How does a small antibody domain grip a surface that is greasy in the middle, charged at the rim, and bordered by a strand with backbone groups still looking for hydrogen-bond partners? Bury too little and there is no grip; put bulk or charge in the wrong place and the fit suffers. That was the problem posed by our target, a DsrH-like protein from an unclassified Methanothrix, possibly seen here as just one domain.

Every structure and every verdict on binding in this talk was computed, and none was measured.

The target chain: MEQDRQLHSDAKGPRVDVFLLTKPPFSERARFCMRLISLSENAVLYLAGDGVYMLLEEALEDLPLNRIVACQEDLEARGVQAKDKTVVLVDFYERLVDDAMNEENKLYAF

The binder was a nanobody, numbered straight along its chain rather than by an antibody scheme. It touched the target mostly through its three variable loops, CDR1 to CDR3.

The starting binder: QVQLVESGGRLVQTGGSLRLSCAASGDLRNIFVVGWFRQAPGKEREFVAAILWDGGKTYYADSVAGRFTISRDNAKNTVALQMNSLKPEDTAIYYCAAKNPGPTSDSALYWGQGTQVTVSS

In silico complex, binder last:
């Protein structure tokens, strides 16, 4: 990945629900996360830690997600390849913190 | 509920240093991140720095990177902002903010009342 210039979500768009998943697929936390995403009108999924293993799951494609963001460090540590529609970030937590500290956004952590 | 109280703001000369503190109280078990924002007269509030409550990873706006350091005191539920090499452009009201994530909480951003920092030439 040559450049990771997509650091900010300062574009004043509609409110988003930000979902952070750090637990592996099929854990109770991951199942709960996926259920809440399915009820959200405007969801963004951040994958870090063992949560990056969700990219291996076909069920992820069925979720109503505006965007999937994955931590490059955690992908590399686990040997997981991101698919074409996933934004892979070196500065993952900077982007996540920017979204989380936006007063209009809701944050859900798993 | 989470309550945040800032302290430490004062007048300081260009090139000086200042330490701000944010005391957090209430139900802190689910806090994800604490950060500092600032608002200068006539400007929008802007992000300064943040620290993840667990693990202590830190993040900075480009305008303060290398000059400011955010840290957490493990024993006291306080978050500090050490500000070095202060410039007149750093003059603002500084606000502490904390994000309490769902699903087990209200997913709210809590704000302190602010502390004034003035950097004189």
């Amino acid at each position: 990945m040559e450049q990771d210039r997509q650091l900010h979500s300062d574009a004043k768009g509609p409110r988003v629900d930000v979902f952070l998943l750090t637990k592996p697929p099929f854990s109770e936390r991951a199942r709960f996360c996926m259920r809440l995403i399915s009820l959200s009108e405007n969801a963004v999924l951040y994958l870090a830690g063992d949560g990056v293993y969700m990219l291996l799951e076909e069920a992820l494609e069925d979720l109503p997600l505006n965007r999937i963001v994955a931590c490059q460090e955690d992908l590399e540590a686990r040997g997981v390849q991101a698919k074409d529609k996933t934004v892979v970030l070196v500065d993952f937590y900077e982007r996540l913190v920017d979204d989380a500290m936006n007063e209009e956004n809701k944050l859900y952590a798993f | 509920q989470v309550q945040l109280v800032e302290s430490g703001g004062r007048l300081v000369q260009t090139g000086g240093s200042l330490r701000l503190s944010c005391a957090a109280s209430g139900d802190l078990r689910n806090i994800f991140v604490v950060g500092w924002f600032r608002q200068a007269p006539g400007k929008e509030r802007e992000f300064v720095a943040a620290i993840l409550w667990d693990g202590g990873k830190t993040y900075y706006a480009d305008s303060v990177a290398g000059r400011f350091t955010i840290s957490r005191d493990n024993a006291k539920n306080t978050v500090a902002l050490q500000m070095n090499s202060l410039k007149p452009e750093d003059t603002a009201i500084y606000y502490c903010a904390a994000k309490n994530p769902g699903p087990t909480s209200d997913s709210a951003l809590y704000w302190g009342q602010g502390t004034q920092v003035t950097v004189s030439s």

On the target, helices supplied Phe32, Leu36, Tyr93, Leu96, Val97 and Met101, with Arg29 and Glu94 adding charge. Beside them ran the strand from Lys106 to Phe110. The binder laid CDR3 along that strand, while CDR1 and CDR2 covered the helices. In each round, mutations were made on the best design so far, which I'll call the baseline.

## Round 1: Lys99Gln

As a variant of the baseline, Lys99Gln was predicted to be a much weaker binder of the target, so the baseline stayed. In CDR3, the Lys99 side chain had hydrogen-bonded to the backbone of the target's Ala100 and Asn105 and lain against Ala100 and Leu107. Gln99 kept only the bond to Ala100 and the contact with Leu107. The pose shifted, and the binder's Gly102 lost a backbone hydrogen bond with the target's Ala109. Probably the shorter, uncharged side chain could not replace lysine's reach.

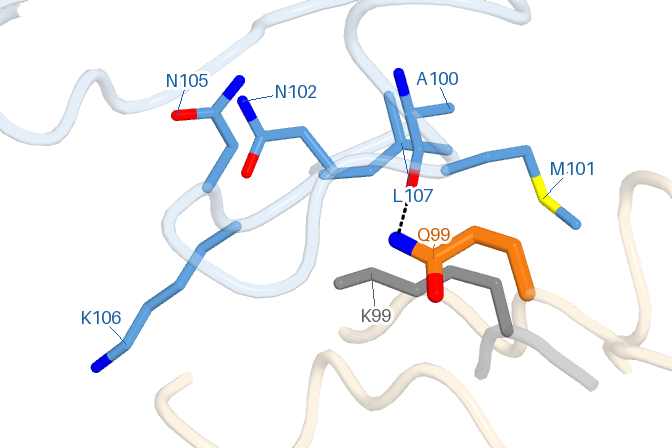
Lys99Gln with the old side chain in gray, the new one in orange, and target residues including Ala100, Asn105 and Leu107 in blue. The close-ups each come from a single predicted structure, whose polar contacts are dashed; only those that persist from model to model count as bonds in the text.

## Round 2: Leu52Trp

The modeled complex suggested that Leu52Trp, versus the baseline, loosened binding to the target; the baseline was kept. Leu52, in CDR2, had rested on the target's Tyr93. Trp52 touched Tyr93, Leu96 and Val97, which looks like a gain on paper. But the binder's own Val33 lost its contact with Val97. My inference is that the larger ring system crowded a neighbor that was already doing useful work.

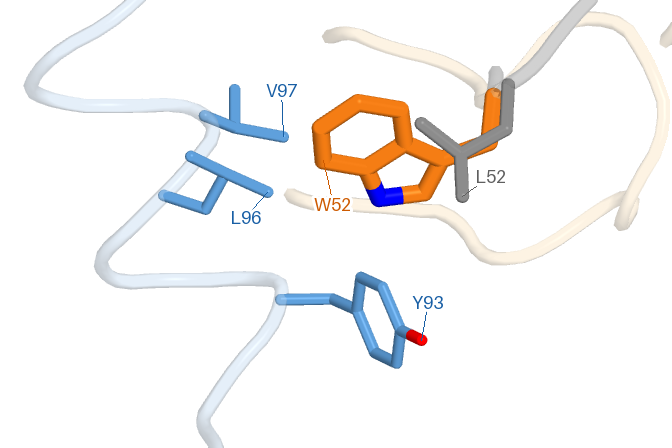
Leu52Trp beside the target's Tyr93, Leu96 and Val97.

## Round 3: Thr104Glu

For Thr104Glu, the prediction was a binder likely tighter than the baseline, and it became the new baseline. Thr104, in CDR3, had made no lasting contact with the target. Glu104 formed a salt bridge with the target's Arg29. Opposite charges attract, so this new pairing is the likely source of the predicted gain.

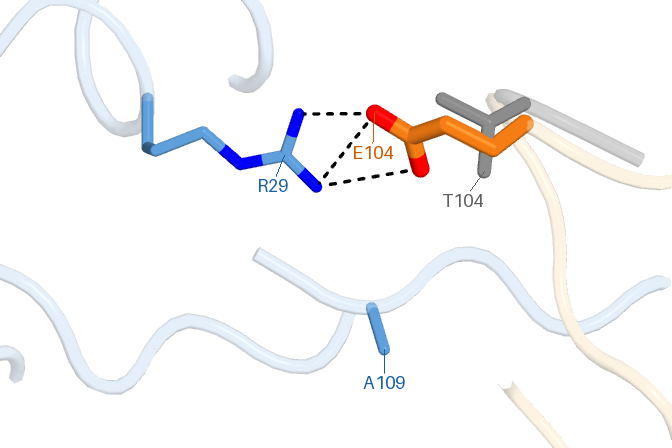
Thr104Glu, with the target's Arg29 and Ala109.

## Round 4: Val33Ile

With Val33Ile, the binder was predicted to hold the target less firmly, and the baseline did not change. This CDR1 residue sat against the target's Val97 and Met101, and isoleucine touched the same two. The binder's Pro101 even picked up a contact with Tyr108. So the contact list doesn't explain the drop. A slightly oversized side chain in a snug spot is possible, but that is a guess.

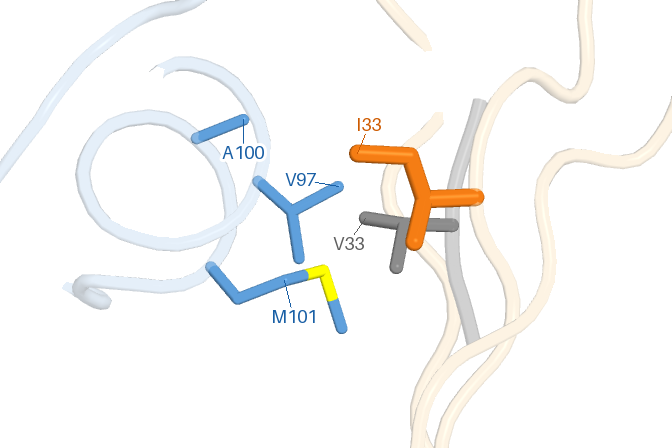
Val33Ile near the target's Val97, Ala100 and Met101.

## Round 5: Leu52Gly and Gly102Ser

Benchmarked against the baseline, the variant carrying Leu52Gly and Gly102Ser ranked far lower for predicted binding, and was set aside. Leu52 had covered the target's Tyr93 from CDR2. Gly102, in CDR3, had paired backbone to backbone with Leu107 and Ala109 on the target strand. Neither replacement could be placed reliably in the model, so there were no new contacts to read. Glycine at 52 does remove a greasy side chain, but with two mutations at once, the blame can't be divided.

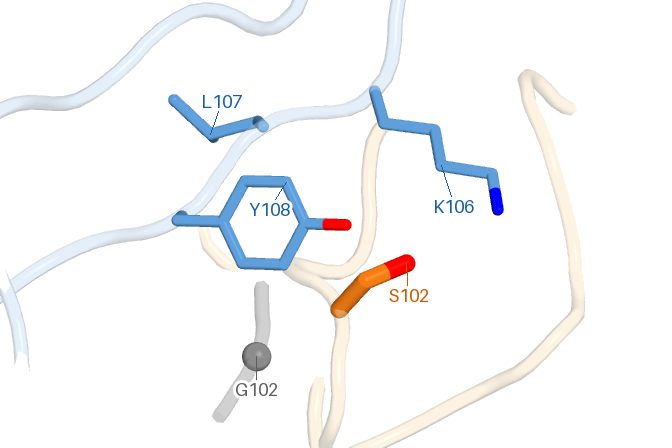
Gly102Ser beside the target's Lys106, Leu107 and Tyr108.

## Round 6: Pro103Gln

Introducing Pro103Gln into the binder decreased its predicted affinity for the target, so the baseline stood. Pro103, in CDR3, had nestled against the target's Phe32, Tyr108 and Phe110. Gln103 gave up those contacts for a side-chain hydrogen bond to the backbone of Ala109. Meanwhile Gly102 lost its own backbone bond with Ala109, and Glu104 lost its salt bridge with Arg29. A polar side chain was probably a poor trade among aromatic rings.

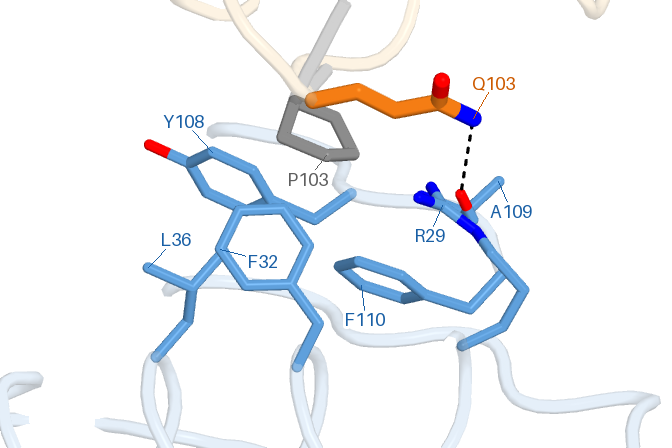
Pro103Gln among target residues including Phe32, Tyr108, Ala109 and Phe110.

## Round 7: Tyr59Val

As a variant of the baseline, Tyr59Val was predicted to be about as effective a binder of the target; it was not carried forward. Tyr59, in CDR2, had touched the target's Tyr93, Glu94 and Val97. Val59 kept the last two. Around it, the binder's Lys57 moved onto Tyr93 and Phe47 onto Val97, while Val33 let go of Val97. It seems the neighbors made up for the smaller side chain.

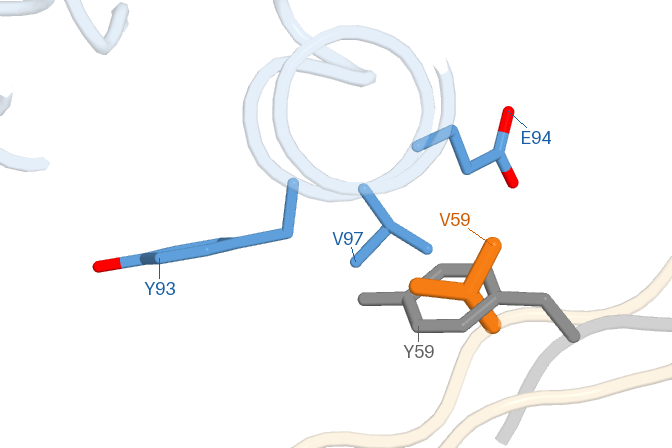
Tyr59Val at the target's Tyr93, Glu94 and Val97.

## Round 8: Lys99Tyr

The modeled complex suggested that Lys99Tyr, versus the baseline, greatly loosened binding to the target, and the baseline remained. We had met Lys99 before, hydrogen-bonding to the backbone of the target's Ala100 and Asn105 and resting on Ala100 and Leu107. Tyr99 had no dependable position in the model, so its contacts can't be described. Like glutamine, tyrosine lacks lysine's long, flexible, positively charged chain, which may be what this position needs.

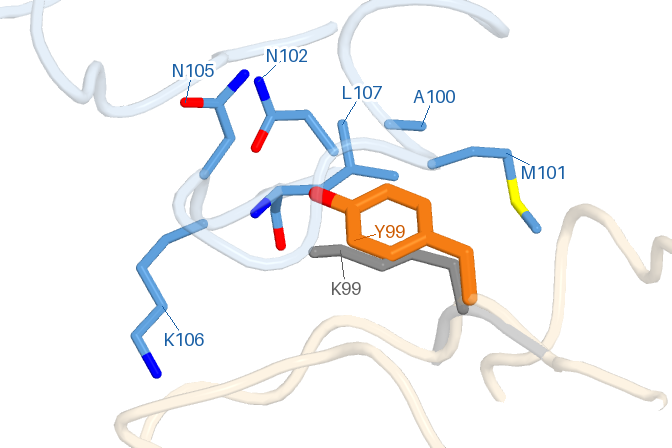
Lys99Tyr laid onto the earlier design's pose, with target residues including Ala100, Asn105 and Leu107.

## Round 9: Val34Leu

For Val34Leu, the prediction was a binder likely looser than the baseline, which therefore stayed. Val34 belonged to CDR1 but made no steady contact with the target, and neither did Leu34. The interface offers no explanation. An indirect effect on the loop's packing is conceivable, but nothing here shows it.

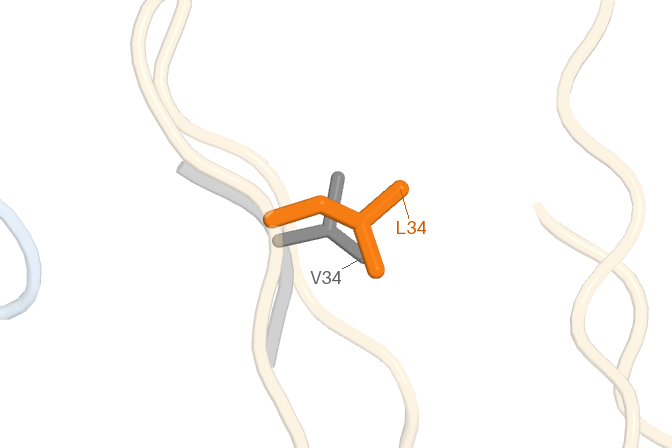
Val34Leu, with no target residue close enough to be drawn.

## Round 10: Glu104Trp and Ser107Gln

With Glu104Trp and Ser107Gln together, the binder was predicted to hold the target less firmly, and the baseline was retained. Trp104 swapped the salt bridge with the target's Arg29 for contacts with Arg29, Phe32 and Phe110. Ser107, also in CDR3, had touched Lys106 and hydrogen-bonded through its side chain to the backbone of Leu107. Gln107 kept both and added contact with Leu107's side chain. Losing the charge pairing may have mattered, but the pair doesn't let us isolate it.

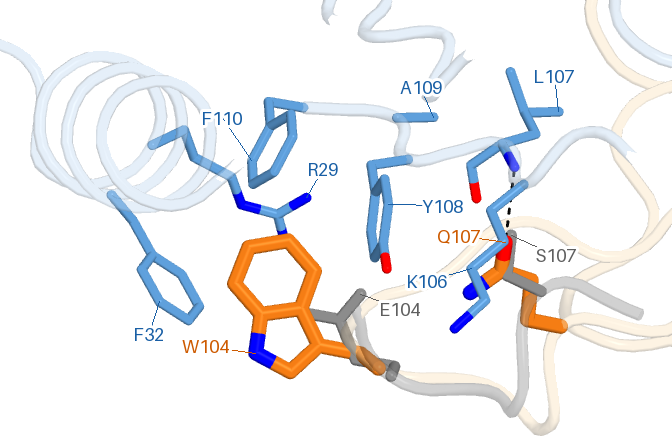
Ser107Gln and Glu104Trp, with target residues including Arg29, Phe32, Lys106, Leu107 and Phe110.

## Round 11: Asp106Glu

Benchmarked against the baseline, the Asp106Glu variant ranked higher for predicted binding and became the new baseline. Asp106, in CDR3, had only grazed the target's Lys106, and Glu106 made no steady contact at all. The mutation preserved the negative charge on a slightly longer side chain. Beyond that, the contacts don't say why it helped.

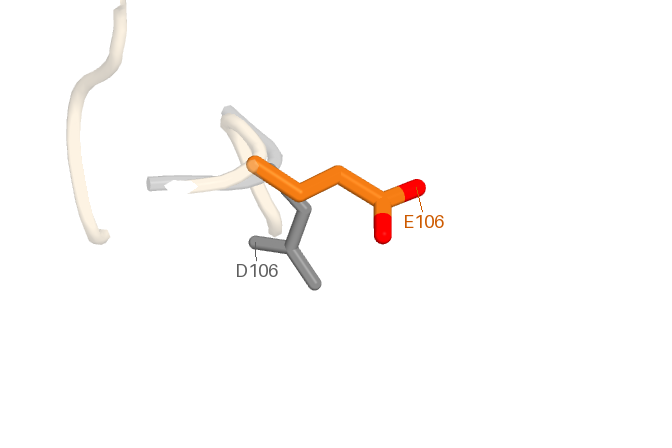
Asp106Glu, with no target residue close enough to be drawn.

## Round 12: Val33Ile

Introducing Val33Ile into this newer binder decreased its predicted affinity for the target, and the baseline held. Once again, isoleucine met the same Val97 and Met101 on the target that valine had met. This time the binder's Phe47 gained a contact with Val97. The contacts still fail to account for the loss, though the same verdict in two backgrounds makes the preference for valine more believable.

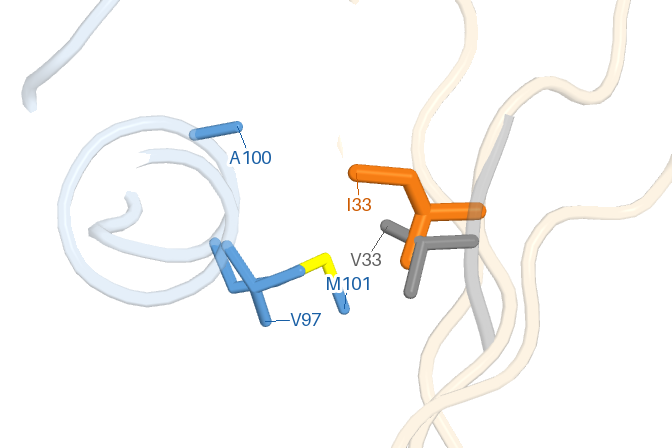
Val33Ile in the newer background, near the target's Val97, Ala100 and Met101.

## Round 13: Pro101Ala

As a variant of the baseline, Pro101Ala was predicted to be a roughly equal binder of the target, so it was not adopted. Pro101, in CDR3, had touched the target's Leu107 and Ala109; Ala101 kept only Leu107. Elsewhere, the backbone of the binder's Ser107 gained a hydrogen bond to Lys106, while its Arg45 lost a salt bridge with Glu103. These gains and losses may simply have offset each other.

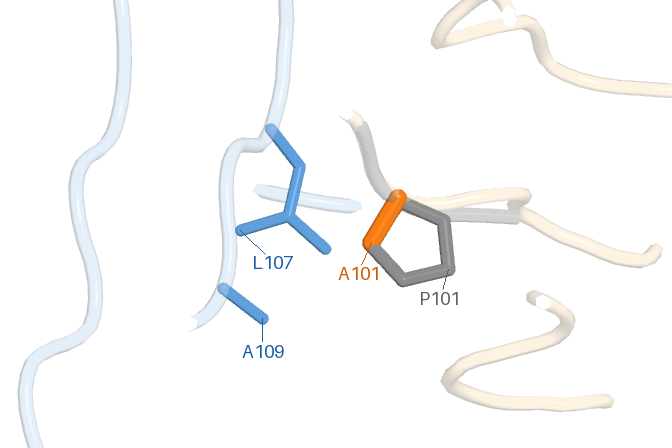
Pro101Ala beside the target's Leu107 and Ala109.

## Round 14: Ser107Leu

The modeled complex suggested that Ser107Leu, versus the baseline, greatly loosened binding to the target, leaving the baseline in place. The new leucine still touched the target's Lys106 and Leu107. What vanished was the serine side chain's hydrogen bond to the backbone of Leu107. Lys99 gained a bond to the backbone of Asn102, evidently not enough to compensate. The likely reason is polarity: a leucine side chain cannot hydrogen-bond.

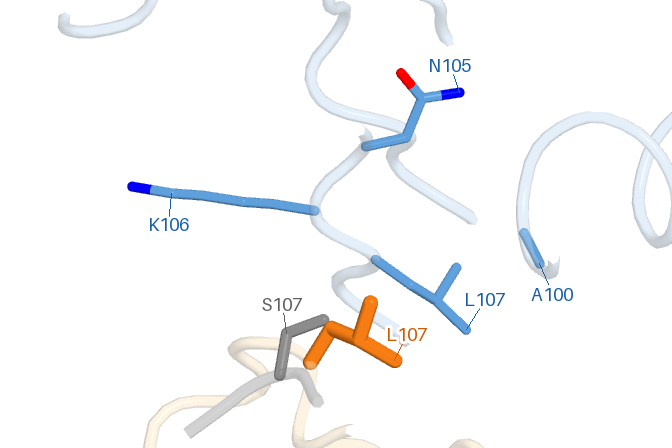
Ser107Leu, with the target's Ala100, Asn105, Lys106 and Leu107.

## Round 15: Phe32Asp and Pro101Ile

For Phe32Asp with Pro101Ile, the prediction was a binder likely far looser than the baseline, which stayed. The binder's Phe32, in CDR1, had covered the target's Leu20, Leu96 and Leu107. Pro101 had rested on Leu107 and Ala109. Neither new residue could be located with confidence. A charged aspartate should suit that cluster of leucines badly, but the double mutation leaves each part's contribution open.

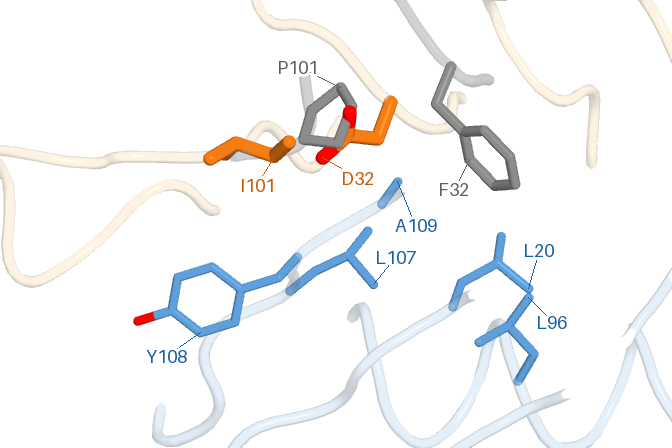
Phe32Asp and Pro101Ile near the target's Leu20, Leu96, Leu107, Tyr108 and Ala109.

## Round 16: Pro101Ala and Leu109Phe

With Pro101Ala and Leu109Phe, the binder was predicted to hold the target more firmly, and the pair became the new baseline. Ala101 again touched only Leu107. Phe109, in CDR3, met the same Met101 and Glu103 as leucine had. Lys99 added a hydrogen bond to the backbone of Asn102, and the binder's Leu52 moved from Tyr93 to Val97. Since Pro101Ala alone had been about neutral on this same baseline, the larger aromatic Phe109 probably mattered, either by itself or in combination.

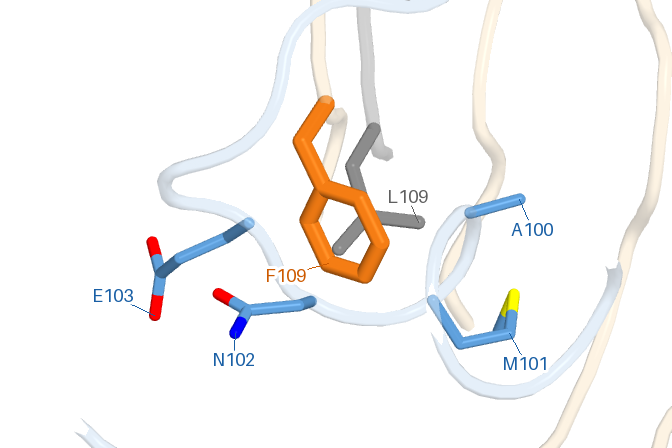
Leu109Phe with the target's Ala100, Met101, Asn102 and Glu103.

## Round 17: Gly102Tyr

Benchmarked against the baseline, the Gly102Tyr variant ranked far lower for predicted binding and was dropped. Tyr102 kept both backbone pairings with the target's Leu107 and Ala109, and its side chain touched Lys106 and Tyr108. However, Pro103 lost contact with Leu36 and Tyr108, and Ser107 lost its backbone bond to Lys106. The likely problem was size: glycine left room that tyrosine filled.

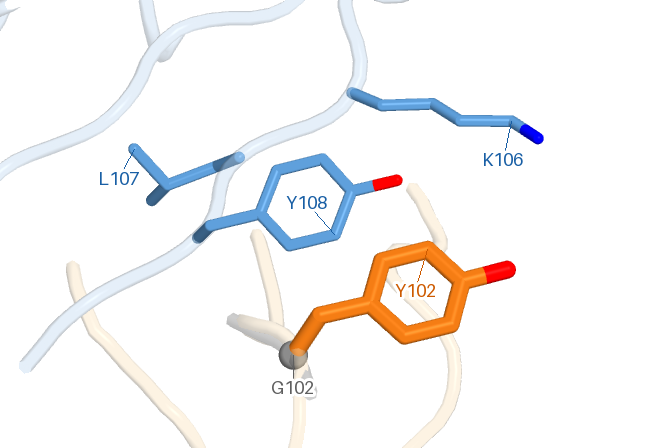
Gly102Tyr beside the target's Lys106, Leu107 and Tyr108.

## Where the design ended up

The best design carried Pro101Ala, Thr104Glu, Asp106Glu and Leu109Phe, and was predicted to bind far more tightly than the start.

The final binder: QVQLVESGGRLVQTGGSLRLSCAASGDLRNIFVVGWFRQAPGKEREFVAAILWDGGKTYYADSVAGRFTISRDNAKNTVALQMNSLKPEDTAIYYCAAKNAGPESESAFYWGQGTQVTVSS

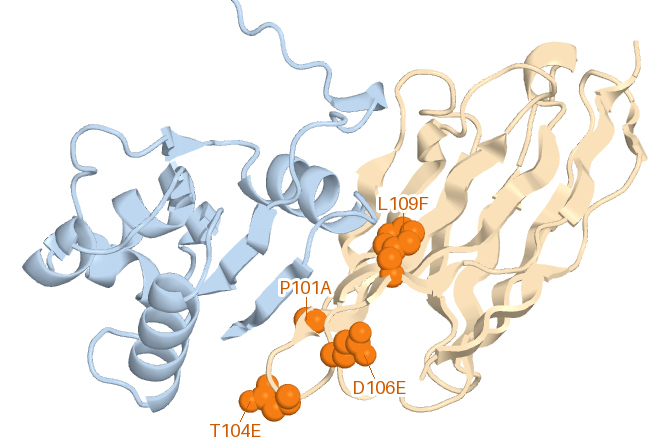
The whole final complex, with the target in pale blue, the binder in pale orange, and the side chains that differ from the start as orange spheres.

## What this target wants from a binder

The predictions favored a CDR3 that ran closely along the target's strand. Position 99 wanted lysine, long and charged; glutamine and tyrosine both failed badly. Position 102 favored glycine: tyrosine alone was very costly, and serine appeared only in a poor pair. Position 103 wanted proline's compact, greasy surface rather than glutamine. Position 107 favored a small side chain able to hydrogen-bond. Leucine cost a great deal there, while glutamine kept the bond but was tested only alongside another mutation.

At the charged edge, glutamate at 104 suited the target's Arg29. Phenylalanine at 109 looked favorable against Met101 and Glu103, though it was tested only with Pro101Ala. Alanine at 101 was tolerated; isoleucine there remains unresolved.

Over the helices, the predictions favored valine at 33 over isoleucine, and leucine at 52 over tryptophan. Position 59 was forgiving. Phe32 sat well among leucines, and a charge there looks risky, though that too was tested only in a pair. Valine at 34 and glutamate at 106 were preferred for reasons the contacts don't reveal.

So the things to avoid, as far as these predictions go, are bulk at 102, lost hydrogen bonds at 99 and 107, and polar groups facing the aromatic pocket at 103. More contacts did not always mean a better prediction: Trp52 and Tyr102 both gained some and still lost ground.